# Fitting a minibinder to a strand and helix of a universal stress protein

A site that sets a β-strand beside a helix poses two chemical problems at once. The strand's backbone needs well-aligned hydrogen-bond partners, while the surrounding side chains mix oily surfaces with polar groups that are costly to bury unpaired. An 87-residue minibinder faced such a site on a universal stress protein from Sporosarcina. Nothing was measured: all structures and effects on binding were computed predictions.

Target sequence: MKIAVAVDGSDNSLRATDYAIMLMQQFSGAKLELIHVVDFNKEDERLLKQSPNSLDKYQKKKLQSALKLVKDKGIVAEVTVLQGNPHQQIIKHVNNNEIDHLILSSRGLRLLKNLVMGSVSQKVIKHVNSSVTIIK

Starting binder: SRRRFIANLRADANVLRSLGYRPAARALERMIDALEQGGDPEEVVAVLAAEGVRVSVEVERRRRGDRIVIFEIDLGPVLARLRERAR

The predicted pose of the binder on its target:
């Protein structure tokens, strides 16, 4: 059983991480993966792309709270950083890497922006081969 | 596989129960029972919606035999109840 949670450093993604930890405890030998997508279409993130040390600092800052939560629970988690469009990268990664259950937060993931419009989140959910749980 | 989706649903039900979201956990456990008996889970969806859990069930994919079940869980009411009990 491999469980993945998408993290972006927000309080919403921390709630999703906490849920993913509780979920993985339901399975013997379950593995947890933290996924972060760097979207270089944003001005700040494009500047980070030009400096390897700045990108490393940025990634550590975005993952810091989730990694602390996982460490405090005594869990070893795999960390995956992807670059590009968040919904496309998450779909590709989930479908290519034997992920059984994907945990998302509704506010902390820009791939789910426009949930009110209803089309983008449905595309991610319909195209992943895993189960999906959304934490609000 | 159907067995894997049922195992995933049971894990979600156990987490909901541990969080004190008992009506949603019971509704999800009834969905699991229907699935194990070969029933249609869509009959339980209205009960889950009334308990504040939104569930989408997609048709089984032929290659993998998988059904995608999507939960939208609002932890705000649960966290508020837990804070009241700690007072």
């Amino acid at each position: 059983m491999k469980i993945a949670v998408a993290v972006d450093g927000s309080d919403n993604s921390l709630r999703a991480t906490d849920y993913a930890i509780m979920l993985m405890q339901q399975f013997s030998g379950a593995k947890l993966e933290l996924i972060h997508v760097v979207d270089f279409n944003k001005e700040d993130e494009r500047l980070l792309k030009q400096s390897p040390n700045s990108l490393d600092k940025y990634q550590k800052k975005k993952l810091q709270s989730a990694l602390k939560l996982v460490k405090d629970k005594g869990i070893v988690a795999e960390v995956t950083v992807l670059q590009g469009n968040p919904h496309q990268q998450i779909i590709k990664h989930v479908n290519n890497n034997e992920i059984d259950h994907l945990i998302l937060s509704s506010r902390g993931l820009r791939l789910l922006k426009n949930l009110v419009m209803g089309s983008v989140s449905q595309k991610v959910i319909k195209h992943v081969n895993s189960s999906v749980t959304i934490i609000k | 596989s159907r067995r894997r989706f049922i195992a995933n649903l049971r894990a979600d039900a156990n987490v909901l129960r541990s969080l004190g979201y008992r009506p949603a956990a019971r509704a999800l456990e009834r969905m699991i029972d229907a699935l194990e008996q070969g029933g249609d889970p869509e009959e339980v969806v209205a009960v889950l919606a009334a308990e504040g859990v939104r569930v989408s069930v997609e048709v089984e994919r032929r290659r993998r035999g998988d059904r995608i079940v999507i939960f939208e869980i609002d932890l705000g009411p649960v966290l508020a109840r837990l804070r009241e009990r700690a007072r």

At the start, the binder's first helix lay against target Tyr19, Met22, Leu23, Gln26 and Phe27, and its second strand paired with target Val132 through Lys136. Every edit was made to the binder. Each variant was built from and compared with the best design so far, called the parent sequence, and its edits were kept only if it ranked higher.

## The first helix and the paired strand

The first variant combined Val15Leu, Ser18Met and Arg64Thr, and its predicted binding was weaker. In the binder's helix, Val15 had nestled among target Tyr19, Met22 and Leu23, while Ser18 had no lasting partner. Loop residue Arg64 had hydrogen-bonded to target Asn129. Leucine may have crowded the valine's niche, but the variant could not be placed reliably on the target.

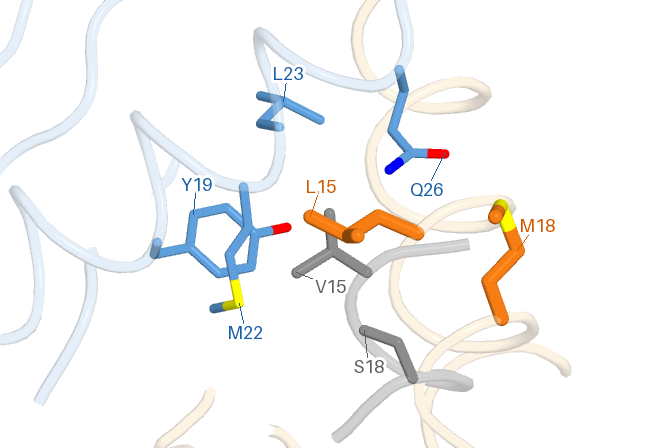
Val15Leu and Ser18Met near target Tyr19, Met22 and Leu23, with old side chains gray, new ones orange and target residues blue. In every panel, a dashed line is a polar contact in that particular model; the description keeps to bonds found in a majority of the models.

Ser56Glu, Ile68Val and Phe71Ile left predicted affinity about unchanged. Position 56, on the binder's first strand, had no steady partner in either form. On the second strand, Val68 grazed target Ser130 where isoleucine had rested on Ile125. Ile71 kept the backbone bond to target Ile134 but lost that to Val132. Together, these changes appeared tolerable.

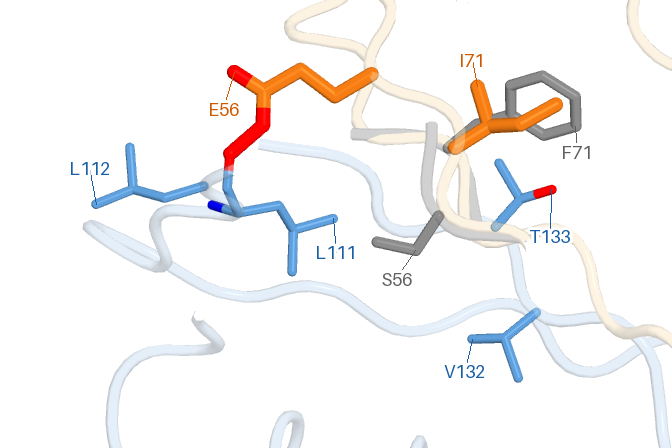
Phe71Ile and Ser56Glu, with target Leu111, Leu112, Val132 and Thr133.

With Ala11Ser and Phe71Tyr, predicted binding was far weaker. Binder Ala11 had sat against target Gln26 and Phe27, and binder Phe71 had paired with the target strand through its backbone. Each edit added a hydroxyl, which is costly to bury unpaired, though no dependable complex emerged to test that explanation.

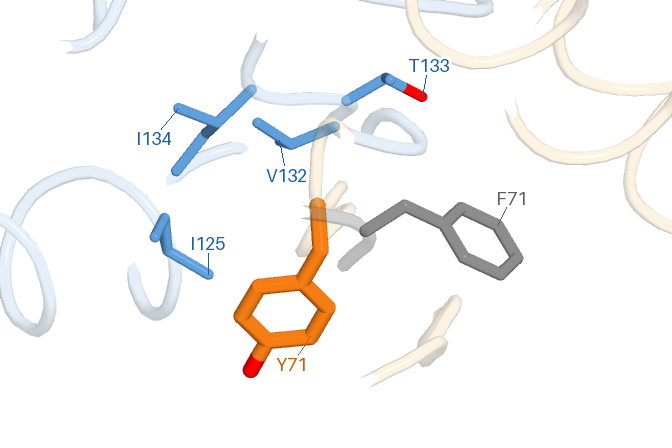
Phe71Tyr laid onto the earlier design's pose, beside target Ile125, Val132, Thr133 and Ile134.

The variant carrying Ala11Tyr and Glu72Trp ranked far lower. Large rings replaced both the methyl group facing target Phe27 and the strand glutamate that had leaned on target Ile134 and formed a salt bridge with Lys136. Crowding and lost charge pairing were both plausible, but the new binding geometry was uncertain.

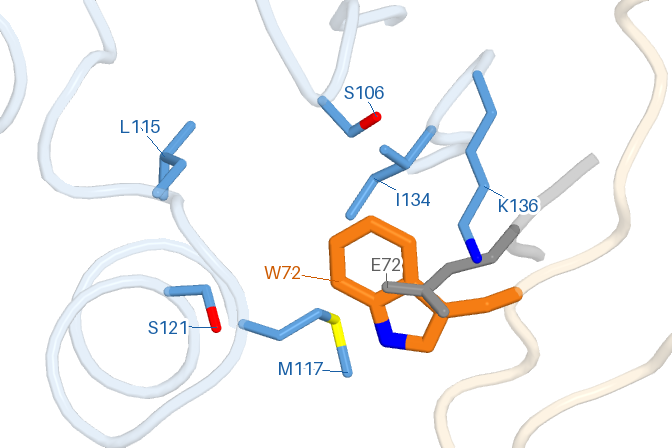
Glu72Trp among target Leu115, Met117, Ile134 and Lys136.

Val15Phe with Phe71Met gave much lower predicted affinity. The model found no trustworthy placement. Phenylalanine may have been too bulky for the space by target Tyr19, Met22 and Leu23, or flexible methionine may have supported the binder's paired strand less well.

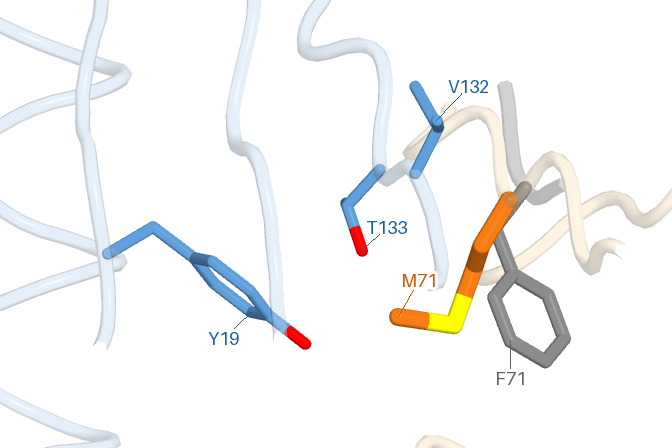
Phe71Met beside target Tyr19, Val132 and Thr133.

After Arg64Glu and Ile73Met, the design ranked about the same. The binder's loop lost its hydrogen bond to target Asn129. Strand residue Ile73 had touched target Tyr19, Thr133 and Ile135 and paired with Ile134 and Lys136, whereas methionine kept only the Lys136 backbone bond. Binder Phe71 also lost its bond to target Ile134. The contacts did not explain why these losses cost so little.

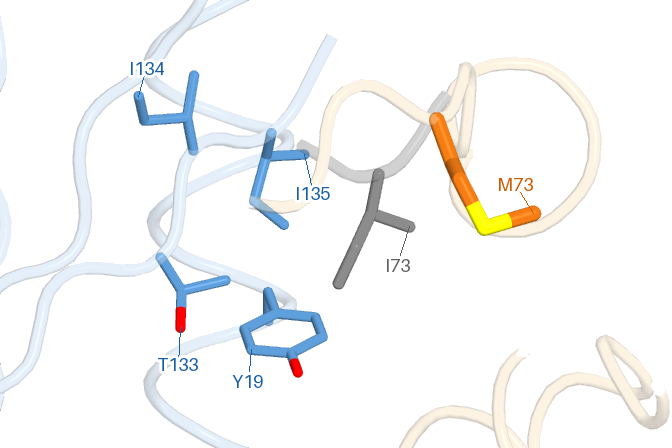
Ile73Met beside target Tyr19, Thr133, Ile134 and Ile135.

## Polar and charged positions

Arg4Asn and Glu72Trp weakened predicted binding. Both edits removed a salt-bridge partner: binder Arg4, in the first helix, had paired with target Asp100, and binder Glu72 with target Lys136. Neutral side chains could not supply that attraction, which may explain the result, although the variant's position was unresolved.

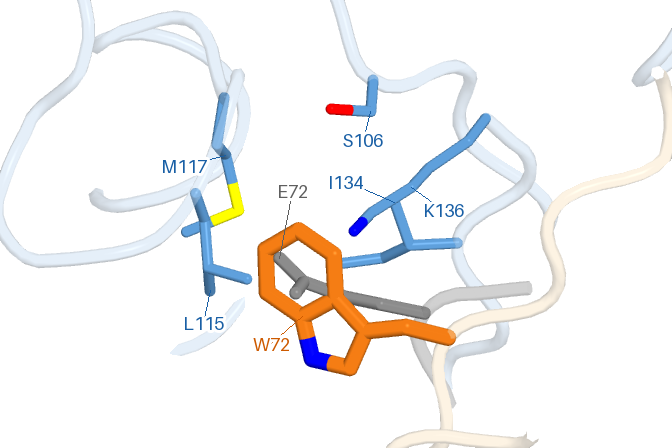
Glu72Trp near target Ser106, Leu115, Ile134 and Lys136.

A variant with Asn14Tyr and Glu72Ala was predicted to bind more weakly. Helix residue Asn14 had hydrogen-bonded to target Gln26, and alanine removed the carboxylate facing target Lys136. No reliable new contacts could be read. Both small and large replacements of binder Glu72 had now accompanied a decline, suggesting that its charge mattered, though it was never edited alone.

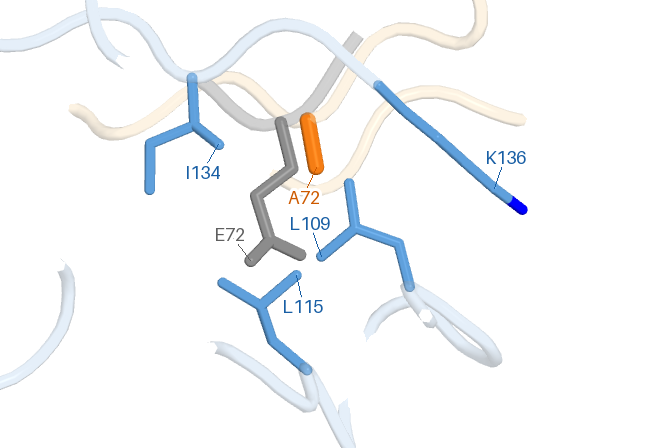
Glu72Ala near target Leu109, Leu115, Ile134 and Lys136.

Asp12His and Ser56Glu made predicted binding far stronger, and this variant became the parent sequence. In the binder's helix, Asp12 had offered only a hydrogen bond to target Tyr19. Histidine kept that bond and also laid its ring against target Tyr19, Leu23 and Thr133. A ring that can hydrogen-bond while uncharged probably suited this partly oily hollow better than a carboxylate did.

Binder Glu56 still had no steady partner, so histidine was the likelier contributor, although it was not tested alone. The gain came despite the loss of binder Arg4's salt bridge, binder Asn8's hydrogen bond to target Ser131 and binder Asn14's packing against target Gln26.

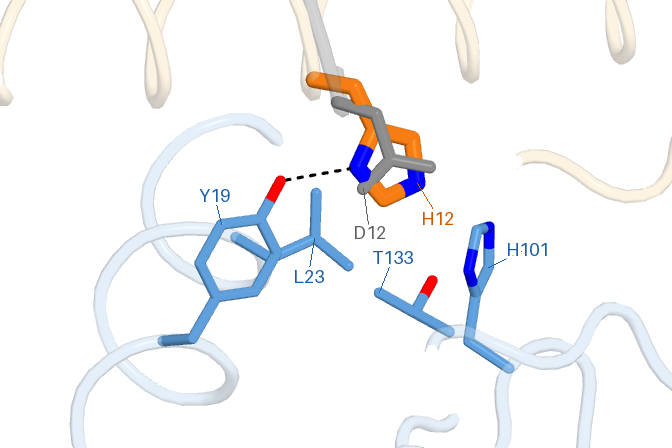
Asp12His among target Tyr19, Leu23, His101 and Thr133.

## Around target Phe27 and Ile125

Ala7Val and Ile70Val made no clear difference to predicted affinity. In the binder's helix, Val7 settled against target Phe27, which alanine had only brushed. The binder shifted, and strand residue Val70 met target Ile125 where isoleucine had skimmed Ile134. Fuller nonpolar contact at these spots brought no evident net benefit.

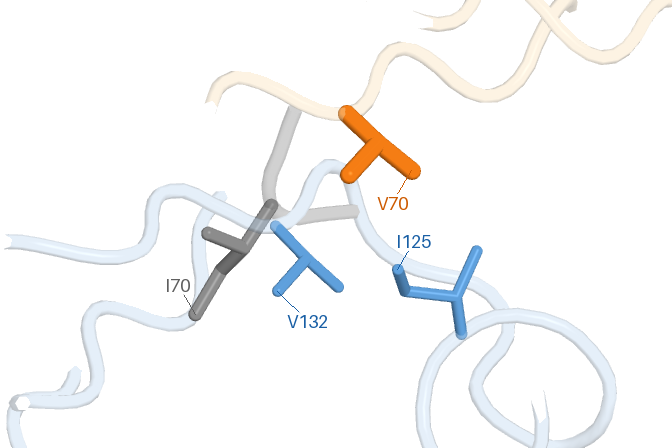
Ile70Val near target Ile125 and Val132, with the old binder laid onto the new pose.

Ala11Tyr together with Ile70Tyr ranked far lower. Binder Ala11 had still fitted against target Gln26 and Phe27, while binder Ile70 made only light contact. With no credible complex to inspect, overcrowding by one or both rings remained an inference.

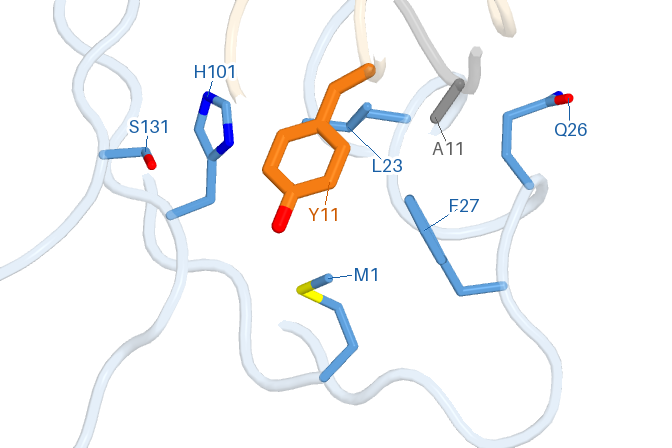
Ala11Tyr among target Leu23, Gln26, Phe27 and His101.

For Ala11Gln, His12Tyr and Asn14Thr, predicted affinity was much lower. These edits reworked the helix face that had covered target Leu23 and Phe27 and hydrogen-bonded to Tyr19 and Gln26, and the model could not settle on a bound arrangement. Every replacement of binder Ala11 had accompanied a large drop, hinting at a need for a small nonpolar group, but other edits were always present.

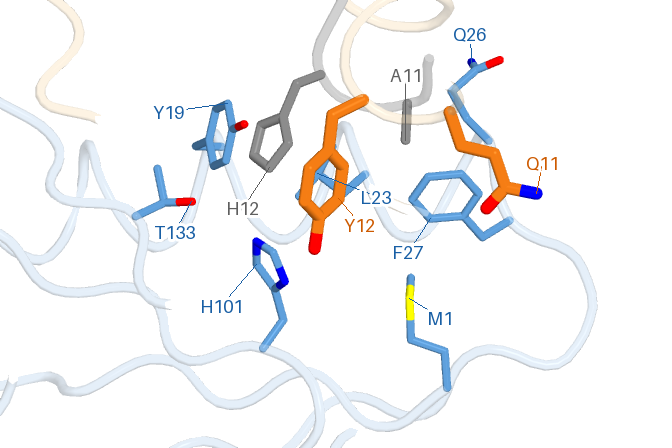
His12Tyr and Ala11Gln near target Tyr19, Leu23, Gln26 and Phe27.

## The second strand and the helix facing target Tyr19 and Met22

The variant with Ile68Lys and Phe71Ile was predicted to bind more tightly and became the parent sequence. Binder Ile68 had no persistent contact by this stage. Lysine reached the backbone of target Ile125 and Val128 and lay against Ser130. Where a helix gives way to a loop, exposed carbonyls can welcome an ammonium group, which may be why lysine suited this spot.

Binder Ile71 kept phenylalanine's contacts with target Thr133 and Ile134 and added a backbone bond to Val132. The binder shifted, and its Val69 backbone gained a bond to target Ser131. Phe71Ile had earlier appeared in a neutral variant, so its share of the gain was unclear.

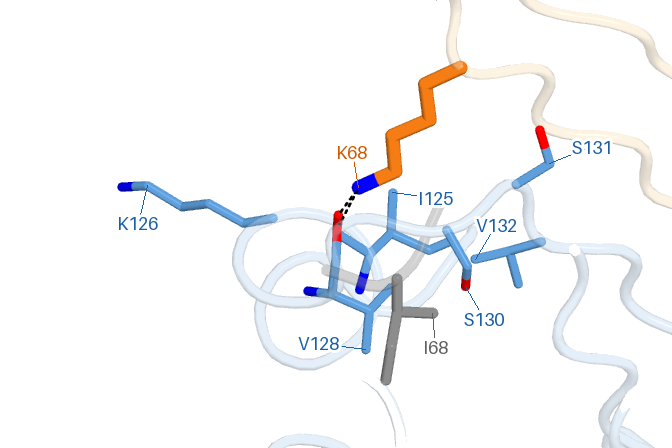
Ile68Lys near target Ile125, Val128 and Ser130, with the old binder laid onto the new pose.

Leu19Val and Lys68Tyr lowered predicted affinity. In the binder's helix, the shorter Val19 still touched target Met22 but no longer Tyr19. Binder Tyr68 rested on target Val128 and bonded to its backbone, but lost the bond to Ile125. As the binder moved, its His12 gained a bond to target Thr133, while its Val69 lost the Ser131 bond and its Ile71 left Thr133. Tyrosine's hydroxyl seemed less able than lysine to bridge neighboring carbonyls.

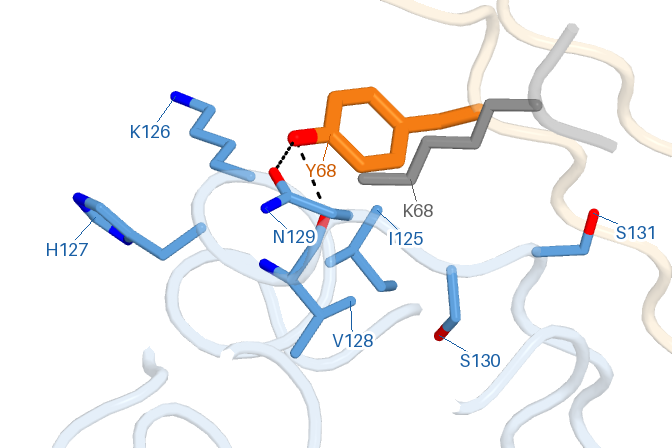
Lys68Tyr beside target Ile125, Val128, Asn129 and Ser130.

With Leu19Ile, Val69Leu and Ile70Val, predicted binding was stronger, and all three edits entered the parent sequence. Binder Ile19 retained target Met22 but gave up Tyr19. Binder Leu69 stayed paired with target Val132 but lost the Ser131 bond, and binder Val70 touched target Ile125 as isoleucine had. These contacts did not account for the gain, which may have reflected a subtler change in fit.

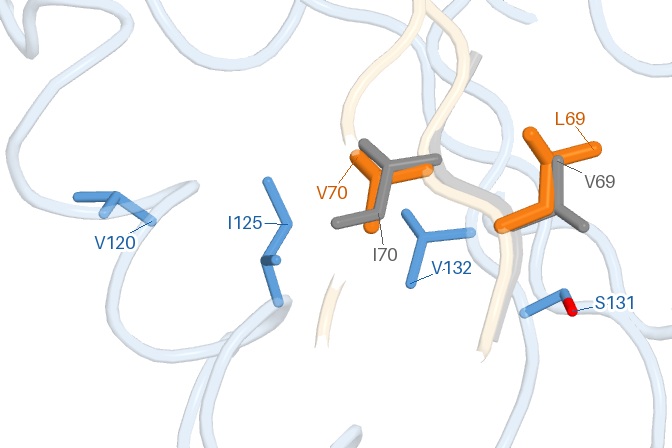
Val69Leu and Ile70Val near target Val120, Ile125, Ser131 and Val132.

His12Ile and Leu16Trp produced a variant that ranked far lower. Binder His12 had by then been hydrogen-bonding to both target Tyr19 and Thr133. Isoleucine's side chain could form neither bond and only grazed target Tyr19, Leu23 and His101. One helical turn along, Trp16 bonded to target Tyr19, which leucine had scarcely reached. Meanwhile, binder Asn8 lost its packing against target His101, and binder Leu75 lost target Ile135 and Lys136. The hollow seemed to need more than a hydrophobic filler, though tryptophan's bulk could also have disturbed it.

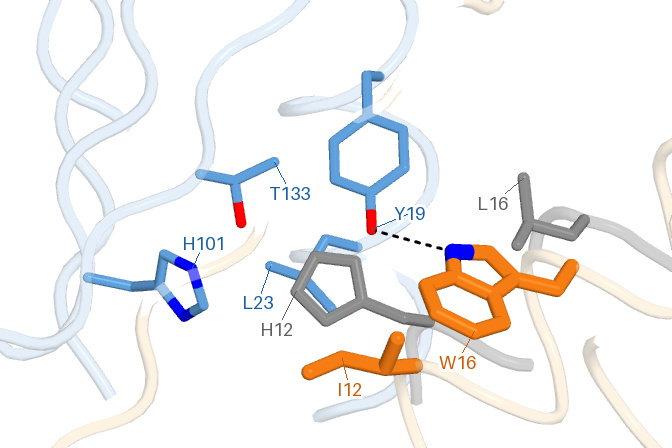
His12Ile and Leu16Trp among target Tyr19, Leu23, His101 and Thr133.

## Along the strand toward the last helix

Leu69Arg, Ile71Phe and Ala86Arg left predicted binding far weaker. Both edited strand positions kept their contacts. In the binder's last helix, Arg86 lost alanine's faint touch on target Leu69 and Asp72. Binder Glu72 also slipped off target Ile134 and binder Leu79 off target Arg15, although binder Asn14 gained packing against target Gln26. These modest changes did not clearly explain so large a drop.

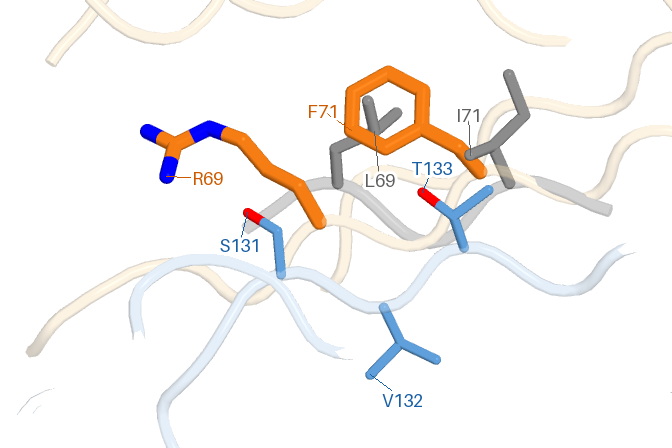
Ile71Phe and Leu69Arg beside target Ser131, Val132 and Thr133.

The combination of Asn14His and Ile73Met was predicted to bind more weakly. Histidine preserved the bond to target Gln26 and added packing there, while methionine preserved isoleucine's contacts. Binder Arg4 regained its salt bridge to target Asp100, and binder Asn8 lost a hydrogen bond to target His101. That exchange offered no clear cause.

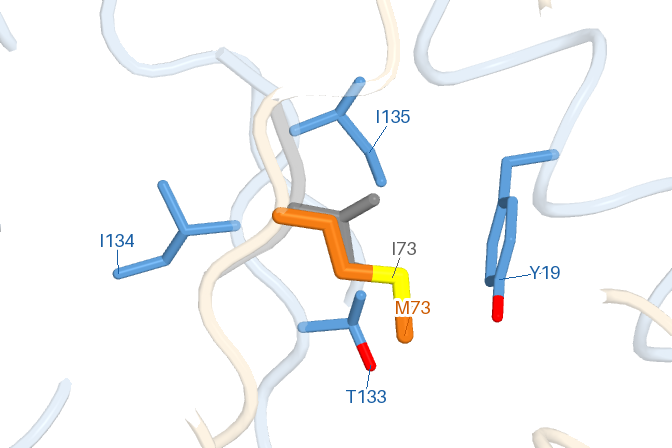
Ile73Met against target Tyr19, Thr133, Ile134 and Ile135.

Ile19Ala with Asp74Thr ranked lower. Alanine no longer reached from the binder's helix to target Met22, while strand residue Thr74 made fuller contact with target Lys136 than aspartate had. Uncovering the methionine may have outweighed that addition, or removing a negative charge near the lysine may have hurt.

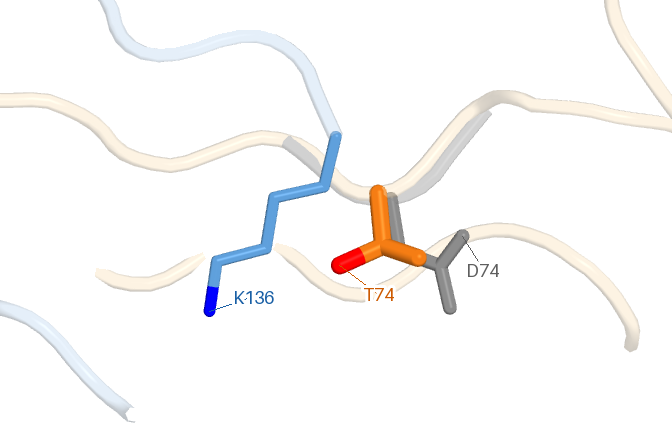
Asp74Thr beside target Lys136.

## The assembled interface

The best design was the variant that introduced Leu19Ile, Val69Leu and Ile70Val, having inherited Asp12His, Ser56Glu, Ile68Lys and Phe71Ile. It ranked far higher than the start, and its interface was predicted with confidence.

Final binder: SRRRFIANLRAHANVLRSIGYRPAARALERMIDALEQGGDPEEVVAVLAAEGVRVEVEVERRRRGDRKLVIEIDLGPVLARLRERAR

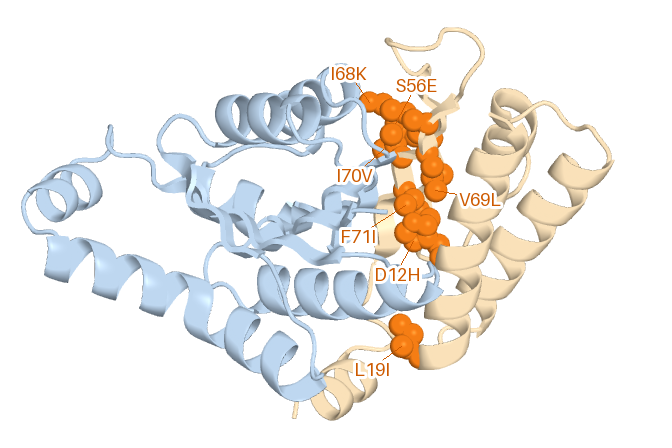
The final complex, with the target pale blue, the binder pale orange and side chains that differ from the start as orange spheres.

On the binder's helix, the predictions favored histidine at 12, packing and hydrogen-bonding between target Tyr19 and Thr133. Around it they favored small Ala11, compact Val15, Asn14 bonded to target Gln26, and an aliphatic residue as large as isoleucine at 19 to cover target Met22.

On the binder's strand, they favored backbone pairing with target Val132, Ile134 and Lys136, carried by aliphatic residues at 69, 71 and 73. Binder Lys68 suited the exposed backbone of target Ile125 and Val128, and binder Glu72 suited the neighborhood of target Lys136.

Because the edits came in groups, each preference remained an inference. The predictions argued against replacing binder Ala11 or Glu72, enlarging Val15, shortening residue 19, or trading His12 or Lys68 for side chains unable to reproduce their hydrogen bonds.